Interviewer: The target is UPF0102 protein Syncc9902_1284 from Synechococcus sp.: MTKQQIQGDRAEEIAFQLLQRKGWVLLDRNWSCRWGELDLVLQKDQRLLVVEVKGRTAQRHDRGGLDAFHSHKRRRLARAINCWRSHHPDAGHQLLQVVLALVNLSGSATRVRWLAIHQLS

The starting antibody Fv, numbered sequentially along each chain, is: VH: QVQLVQSGAEVKKPGASVKVSCKAFGYTFLGGKIHWVRQAPGQGLEWVGWINPHNGRTKYAQKFQGRVTMTRDTSISTAYMELSRLRSDDTAVYYCARLPSIPLTGNGRVWGQGTMVTVSS VL: DIQMTQSPSSVSASVGDRVTIACRASQLVSIHLNWYQQRPGKAPQLLIYAATKLQSGVPSRFSGSGSGTDFTLTINSLQPEDFATYYCQQNISTSWTFGGGTKLEIK

Backbone model:
């Protein structure tokens, strides 16, 4: 596995464990279709949460975090979510929330910044 | 009507390779990973790995790393598992399977019928 | 890897008995715990998913309980067709792991 892949997997696991502790139940993980990929799909209290995870290391990074979530990636994410919902009709009608989890993998304390994505189109 | 159908039994000599196929009917191929599980005679179930049929990504159990290769052909909705350098203790029934995470209903929860692979000199 | 410890490894019982089978995960698996029945010569059949939910077509004498790390399969009023091997399995990780199995035999 590449260094980037290992960092991405670690970031994803950190985000998932935090959500699990808050009562979110995992529905799908690393799901993909022709149009795109979903990192984490979770459910709590009749809400569907889709989480895109980005890990960052000790090296200097873009401070906005939103650079990783440009309009092109938002459109692919929207397509993937619609695809997932069509394949999972039992859960696909729940109220959708989408967040970006920015996981700082540098230093001794891991920090996660949660950015709500209110509109994907 | 979701169904996974596997190729027929194989008899192989030690050192050979075997390739088992798993054809999906219905929605199973599009919406998640295809897992492979084996069961030696009189033994329990052992996870071999998975393939994501949309992007071809794989993950293998440590025990099989370096000897197993999983592939797919999306045009015919078929996944494959190839095990090389066969030994007598690779004699087992090999299953393909798909389970959605949760809390979905029983749709998409399916196992193939199994493929007996016998390795004998 | 998440280790799944299943007990007992075997049990003898009579038709009509109540049987319980335990499964313990080495890590939190939340509700991502499945139970399978396997009859000799057959593929495993899903009985219980999401720890407690019955798969379509499974008789109501089967039930699952637990969450987190400790889980139980219960069979009320055993029937002749219930004599089989039972496995628990976690799918919170994409790297699945199975319990060692519990063989349920006719007394």
């Amino acid at each position: 596995m590449t260094k980037q892949q290992i960092q991405g997997d670690r970031a994803e696991e950190i985000a998932f464990q935090l959500l699990q502790r808050k009562g979110w139940v995992l529905l799908d993980r690393n799901w993909s279709c022709r149009w795109g990929e979903l990192d984490l799909v979770l459910q709590k209290d009749q809400r569907l949460l889709v989480v895109e995870v980005k890990g960052r290391t000790a090296q200097r990074h873009d401070r906005g975090g939103l650079d990783a979530f440009h309009s092109h990636k938002r459109r692919r994410l929207a397509r993937a979510i619609n695809c997932w919902r069509s394949h999972h009709p039992d859960a696909g009608h729940q109220l959708l929330q989408v967040v970006l989890a920015l996981v700082n993998l540098s230093g001794s304390a891991t920090r996660v910044r949660w950015l709500a994505i209110h509109q994907l189109s | 009507q979701v169904q996974l159908v596997q190729s027929g039994a194989e008899v192989k000599k030690p050192g050979a390779s075997v390739k088992v196929s798993c054809k999906a009917f219905g929605y199973t191929f599009l919406g998640g990973k295809i897992h492979w599980v084996r069961q030696a005679p009189g033994q329990g179930l052992e996870w071999v790995g998975w393939i994501n049929p949309h992007n071809g990504r794989t993950k293998y159990a440590q025990k099989f790393q370096g000897r197993v290769t999983m592939t797919r052909d999306t045009s015919i909705s078929t996944a494959y598992m190839e095990l090389s350098r066969l030994r007598s203790d690779d004699t087992a029934v090999y299953y393909c399977a798909r389970l959605p995470s949760i809390p979905l209903t029983g749709n998409g929860r399916v196992w193939g019928q199994g493929t007996m692979v016998t390795v004998s000199s | 890897d998440i280790q799944m410890t299943q007990s007992p490894s075997s049990v003898s019982a009579s038709v009509g008995d109540r049987v319980t089978i335990a499964c313990r995960a080495s890590q939190l698996v939340s509700i991502h715990l499945n139970w399978y029945q396997q009859r000799p010569g057959k593929a495993p059949q899903l009985l219980i998913y999401a720890a407690t939910k019955l798969q379509s077509g499974v008789p109501s004498r089967f039930s699952g309980s637990g969450s987190g790390t400790d889980f139980t399969l219960t069979i009320n009023s055993l029937q002749p067709e219930d004599f089989a091997t039972y496995y628990c399995q976690q799918n919170i990780s994409t790297s699945w792991t199975f319990g060692g199995g519990t063989k349920l035999e006719i007394k």

Designer: All structures and binding effects here are computed, not measured, and may be mistaken.

Interviewer: The first trial pairs heavy-chain H54→S and I102→L. What happens?

Designer: H54 rests against target S32 and C33, and I102 against target V25 and L26. The variant ranks level with the start, which remains the incumbent. Serine hydrogen-bonds to S32 and still touches C33, while leucine shifts to target L27.

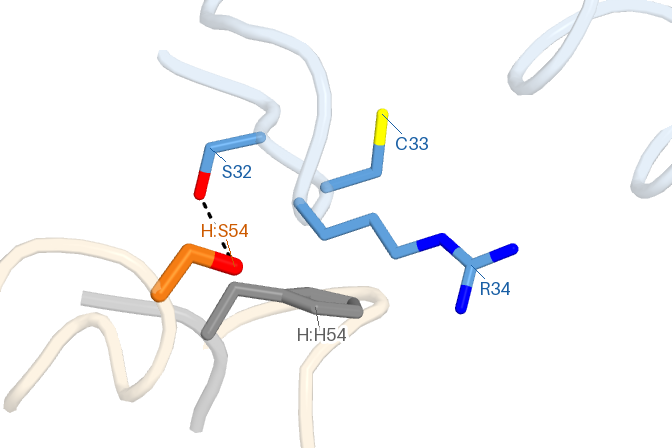
Heavy-chain H54→S near target S32 and C33, with the old side chain gray, the new one orange and target residues blue. Throughout, dashed lines are the polar contacts of just the one model drawn; the text counts only contacts that most of the models share.

Interviewer: What about heavy-chain S101→Y?

Designer: S101 touches target L27 and hydrogen-bonds to its backbone. The ranking hardly moves. Tyrosine lies against target D28 and R29 instead, perhaps offsetting the lost bond.

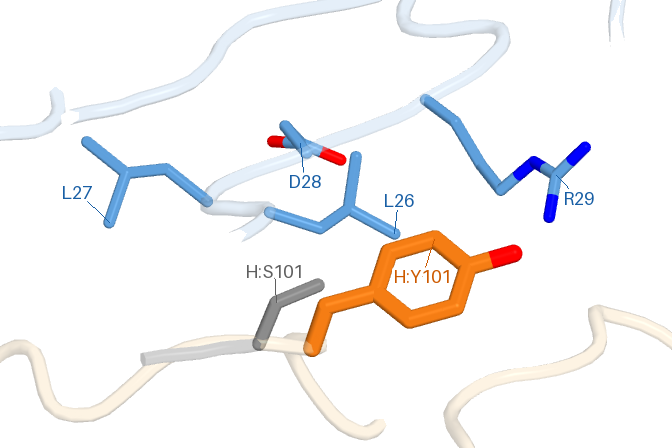
Heavy-chain S101→Y beside target L27, D28 and R29.

Interviewer: And heavy-chain S101→D with light-chain L28→Y?

Designer: That replaces the same serine and a leucine touching target Q20. The pair ranks far lower, with no reliable pose. Aspartate might be repelled by target D28, but neither substitution is isolated.

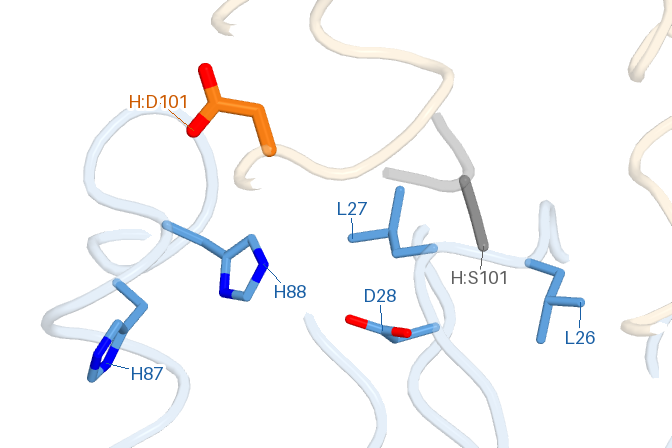
Heavy-chain S101→D laid onto the earlier pose, near target L27 and D28.

Interviewer: How do heavy-chain R57→H and light-chain H32→Y fare?

Designer: R57 grazes target Q5, while H32 sits against target L26 and hydrogen-bonds to its backbone. This variant ranks lower. Its placement is uncertain, so a poor fit for the larger tyrosine is only a possibility.

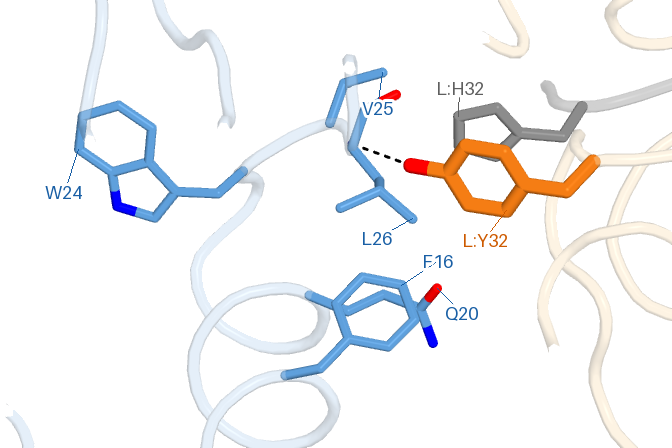
Light-chain H32→Y near target V25 and L26.

Interviewer: Next, heavy-chain L30→R and T105→D?

Designer: L30 contacts target H87, and T105 target D90. The rank is essentially unchanged. Arginine just brushes target S32 and aspartate has no lasting partner, suggesting the old contacts are dispensable.

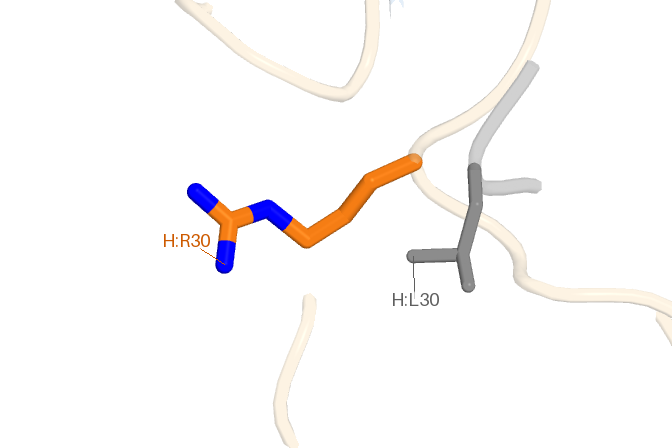
Heavy-chain L30→R, with the old binder laid onto the new pose and no target residue close enough to draw.

Interviewer: What about heavy-chain G31→L with I102→N?

Designer: The G31 backbone hydrogen-bonds to target W31, and I102 touches target V25 and L26. Together the substitutions rank higher and become the incumbent. Leucine covers target W31, C33 and H87. Asparagine forms a backbone-to-backbone hydrogen bond with target L27 and touches target H88. Either the added packing or the pairing with a target strand could help.

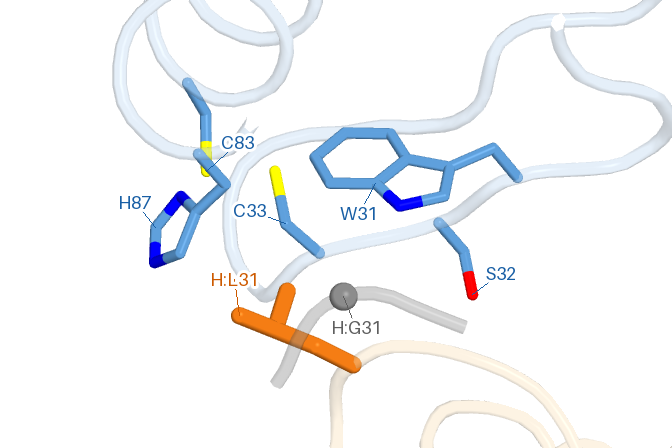
Heavy-chain G31→L beside target W31, C33 and H87.

Interviewer: And light-chain L28→D alone?

Designer: L28 leans on target Q20. The result ties with the incumbent. Aspartate scarcely reaches Q20, so that packing probably matters little.

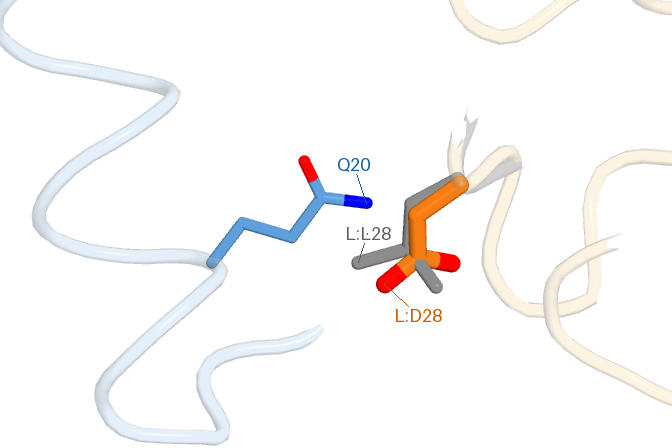
Light-chain L28→D beside target Q20.

Interviewer: What do heavy-chain K33→S and N52→L do?

Designer: K33 hydrogen-bonds to the backbone of target R29 and N30, and N52 to target S32. The variant ranks far lower and cannot be placed confidently. Serine is probably too short to replace lysine, and leucine's side chain cannot hydrogen-bond; either could be responsible.

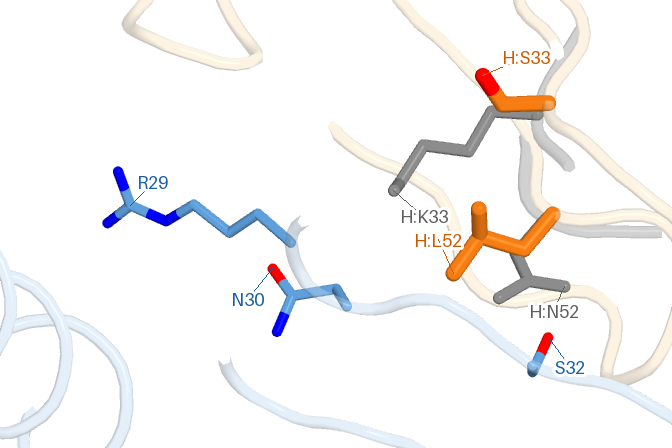
Heavy-chain K33→S and N52→L laid onto the earlier pose, near target R29, N30 and S32.

Interviewer: How about heavy-chain L31→S?

Designer: L31 covers target W31, C33 and H87. The rank stays about the same, and leucine is kept. Serine holds no steady contact, which hints that heavy-chain N102 matters more to the earlier gain than this packing does.

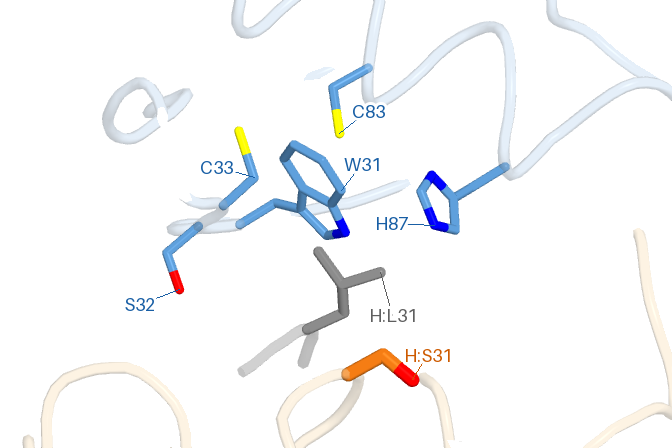
Heavy-chain L31→S near target W31, C33 and H87.

Interviewer: Then light-chain V29→I with H32→V?

Designer: V29 has no regular target partner, while H32 bonds to the backbone of target L26. This pair ranks far lower, without a dependable pose. Valine's side chain cannot make that bond. Both H32 replacements accompany a drop, which implicates histidine, though each has a companion substitution.

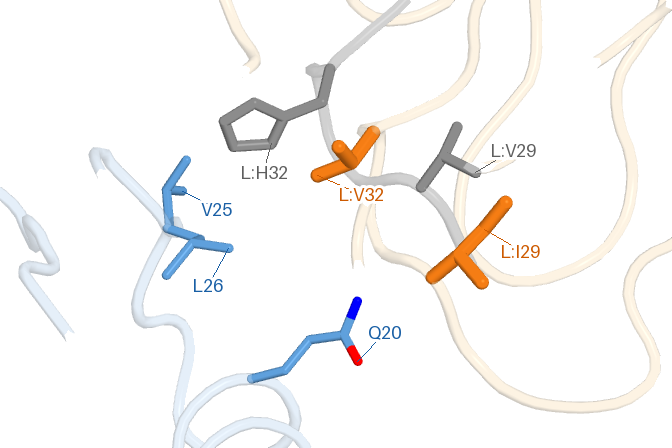
Light-chain H32→V and V29→I near target Q20, V25 and L26.

Interviewer: What happens with heavy-chain L104→H?

Designer: L104 lies against target L27 and A91. Histidine ranks higher and is carried forward. It hydrogen-bonds to target Q43 and touches target D90, so a polar ring plausibly suits this partly polar patch, although bonds elsewhere also shift.

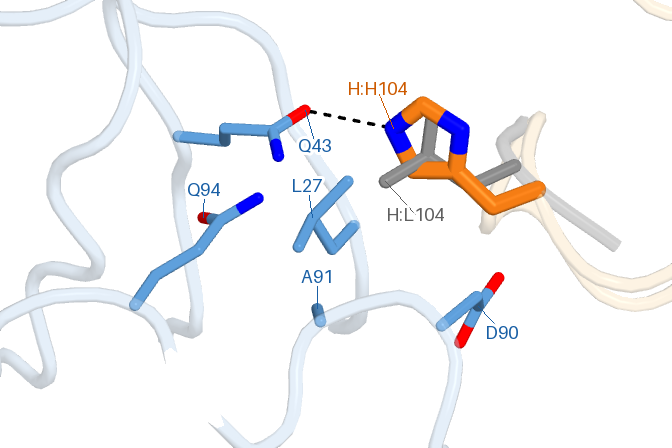
Heavy-chain L104→H among target L27, Q43, D90 and A91.

Interviewer: And heavy-chain L31→V with H54→A?

Designer: L31 touches target W31, C33 and H87; H54 touches target S32 and bonds to the C33 backbone. The combination ranks higher, giving a new incumbent. Valine keeps W31 and H87, alanine meets S32 and C33, and heavy-chain N52 gains a bond to the backbone of target N30. Smaller side chains may let these loops settle more comfortably.

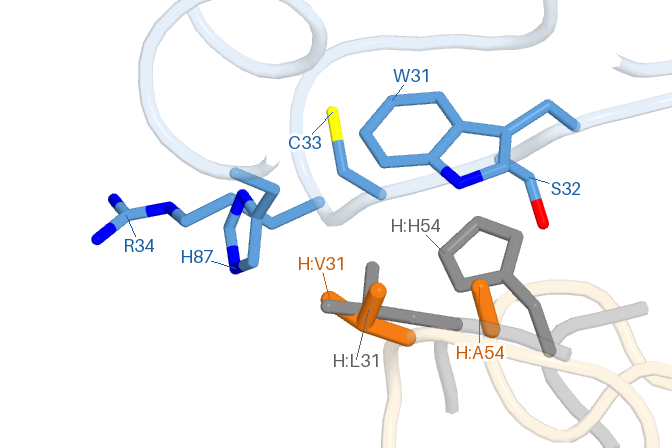
Heavy-chain L31→V and H54→A near target W31, S32, C33 and H87.

Interviewer: What about light-chain L28→Y and S93→P?

Designer: L28 contacts target Q20, and S93 has no consistent partner. There is no real change in rank. Tyrosine keeps Q20 and proline reaches target L26 and R29, but heavy-chain S101 and N102 lose their bonds to target L27, perhaps cancelling any benefit. Tolerance of this tyrosine also casts suspicion on heavy-chain S101→D in their earlier pairing.

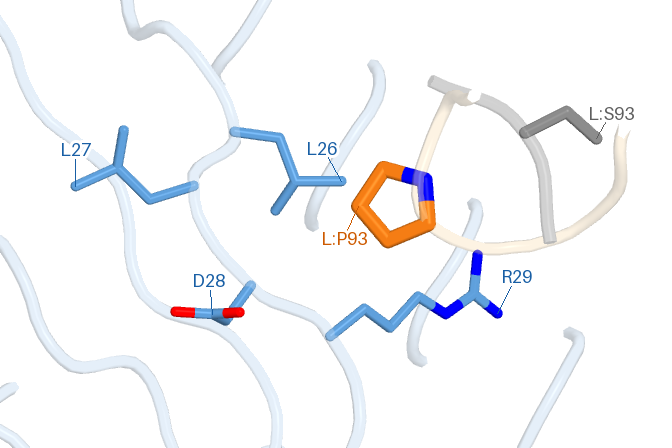
Light-chain S93→P near target L26 and R29, with the old binder laid onto the new pose.

Interviewer: How do heavy-chain R57→Y and N102→Q compare?

Designer: In the incumbent, R57 forms salt bridges with target D9 and E37. N102 pairs with the backbone of target L27 and hydrogen-bonds to target D28 and H88. The variant ranks far lower. Tyrosine only skims target Q5 and E37, and glutamine merely touches L27. The lost charge, the longer amide side chain or both could explain it.

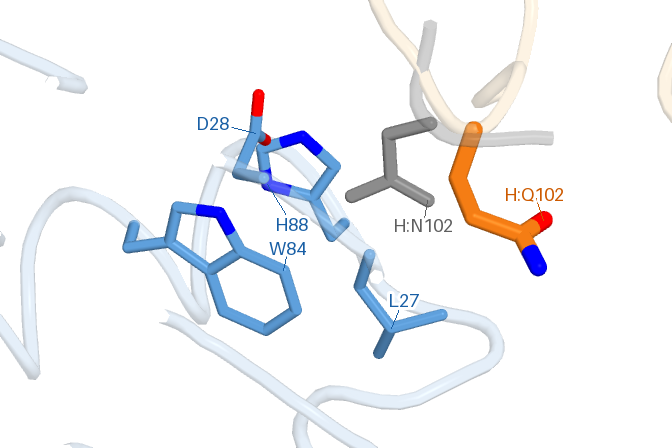
Heavy-chain N102→Q near target L27, D28 and H88.

Interviewer: And heavy-chain H104→L with light-chain T94→V?

Designer: H104 bonds to target Q43 and touches target L27, D90 and A91; T94 touches target R29. This ranks higher and takes over as incumbent. Leucine keeps histidine's neighbors without the hydrogen bond, valine stays against R29, and heavy-chain G32 gains a backbone pairing with target S32. Since histidine earlier outranks leucine, valine may supply the gain, but the surrounding design has changed too.

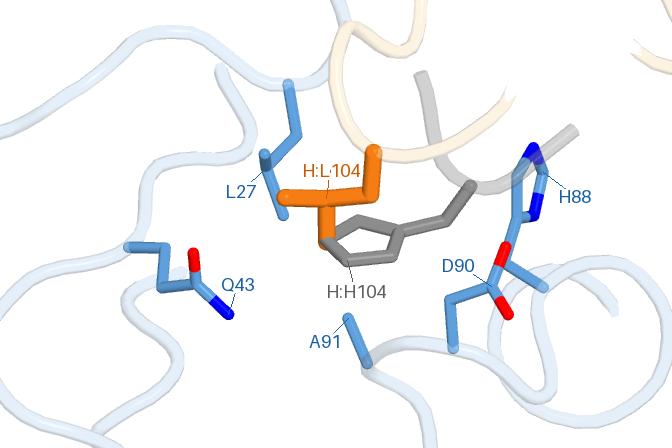
Heavy-chain H104→L among target L27, Q43, D90 and A91.

Interviewer: What of heavy-chain N52→H and L104→Q?

Designer: N52 hydrogen-bonds to target N30 and S32, and L104 nestles among target L27, Q43, D90 and A91. The pair ranks far lower. Glutamine bonds to Q43 and A91 but leaves L27 and D90. Histidine loses the S32 bond, and heavy-chain K33 loses its bond to N30. The ring may disturb that polar network, though lost leucine packing could also count.

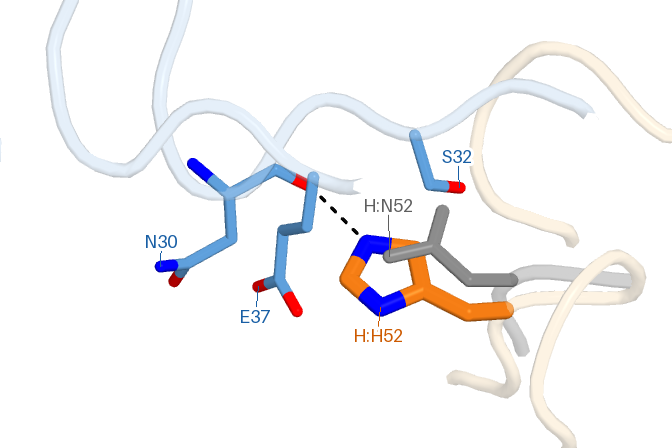
Heavy-chain N52→H near target N30, S32 and E37.

Interviewer: And heavy-chain V31→H with L104→Y?

Designer: V31 rests on target W31 and H87, and L104 occupies the patch just described. The result ranks lower. Histidine adds a hydrogen bond to H87 and tyrosine one to target Q43, so local contacts don't explain the drop. The cost may lie elsewhere, as heavy-chain K33 loses its bond to target N30 and heavy-chain R57 a salt bridge with target E12.

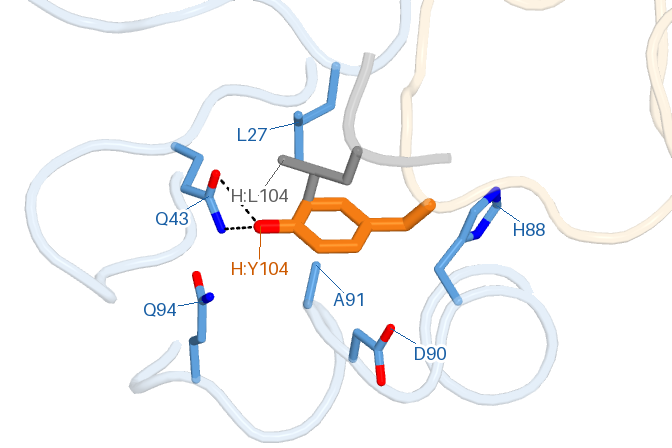
Heavy-chain L104→Y among target L27, Q43, D90 and A91.

Interviewer: Which design ranks highest overall?

Designer: The one carrying heavy-chain G31→V, H54→A and I102→N with light-chain T94→V, heavy-chain 104 having returned to leucine. It ranks far higher than the start and has a confidently predicted interface: VH: QVQLVQSGAEVKKPGASVKVSCKAFGYTFLVGKIHWVRQAPGQGLEWVGWINPANGRTKYAQKFQGRVTMTRDTSISTAYMELSRLRSDDTAVYYCARLPSNPLTGNGRVWGQGTMVTVSS VL: DIQMTQSPSSVSASVGDRVTIACRASQLVSIHLNWYQQRPGKAPQLLIYAATKLQSGVPSRFSGSGSGTDFTLTINSLQPEDFATYYCQQNISVSWTFGGGTKLEIK

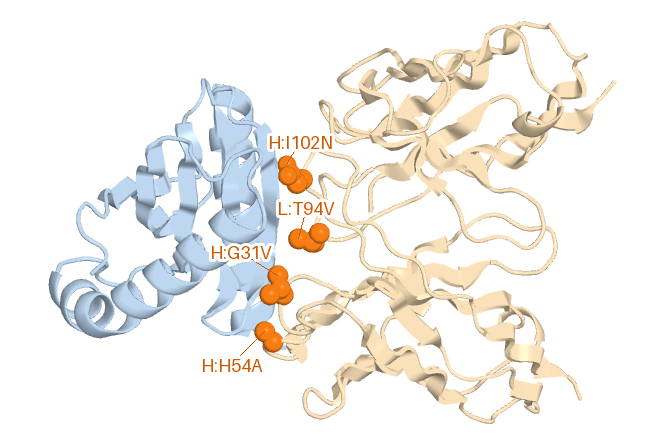
The final complex, with the target pale blue, the binder pale orange and side chains that differ from the start as orange spheres.

Interviewer: So what does this target want from a binder?

Designer: The predictions favor hydrogen bonds along target L26 to S32, largely to its backbone. These come from polar residues at heavy-chain K33, N52, S101 and N102 and light-chain H32. Positive heavy-chain R57 meets target D9, E12 and E37, with heavy-chain K59 also reaching D9.

Around that core, they favor modest nonpolar side chains: heavy-chain V31 against target W31 and H87, heavy-chain A54 against target C33, and light-chain V94 against target R29. Heavy-chain 104 accommodates leucine or histidine, while heavy-chain 30 and 105 and light-chain 28 appear permissive.

Although paired substitutions blur individual blame, the predictions argue against aspartate at heavy-chain 101, removing the charge at heavy-chain 33 or 57, enlarging heavy-chain N52 or N102, and replacing light-chain H32. Extra contacts at the edge are not expected to improve binding when they cost bonds in the core.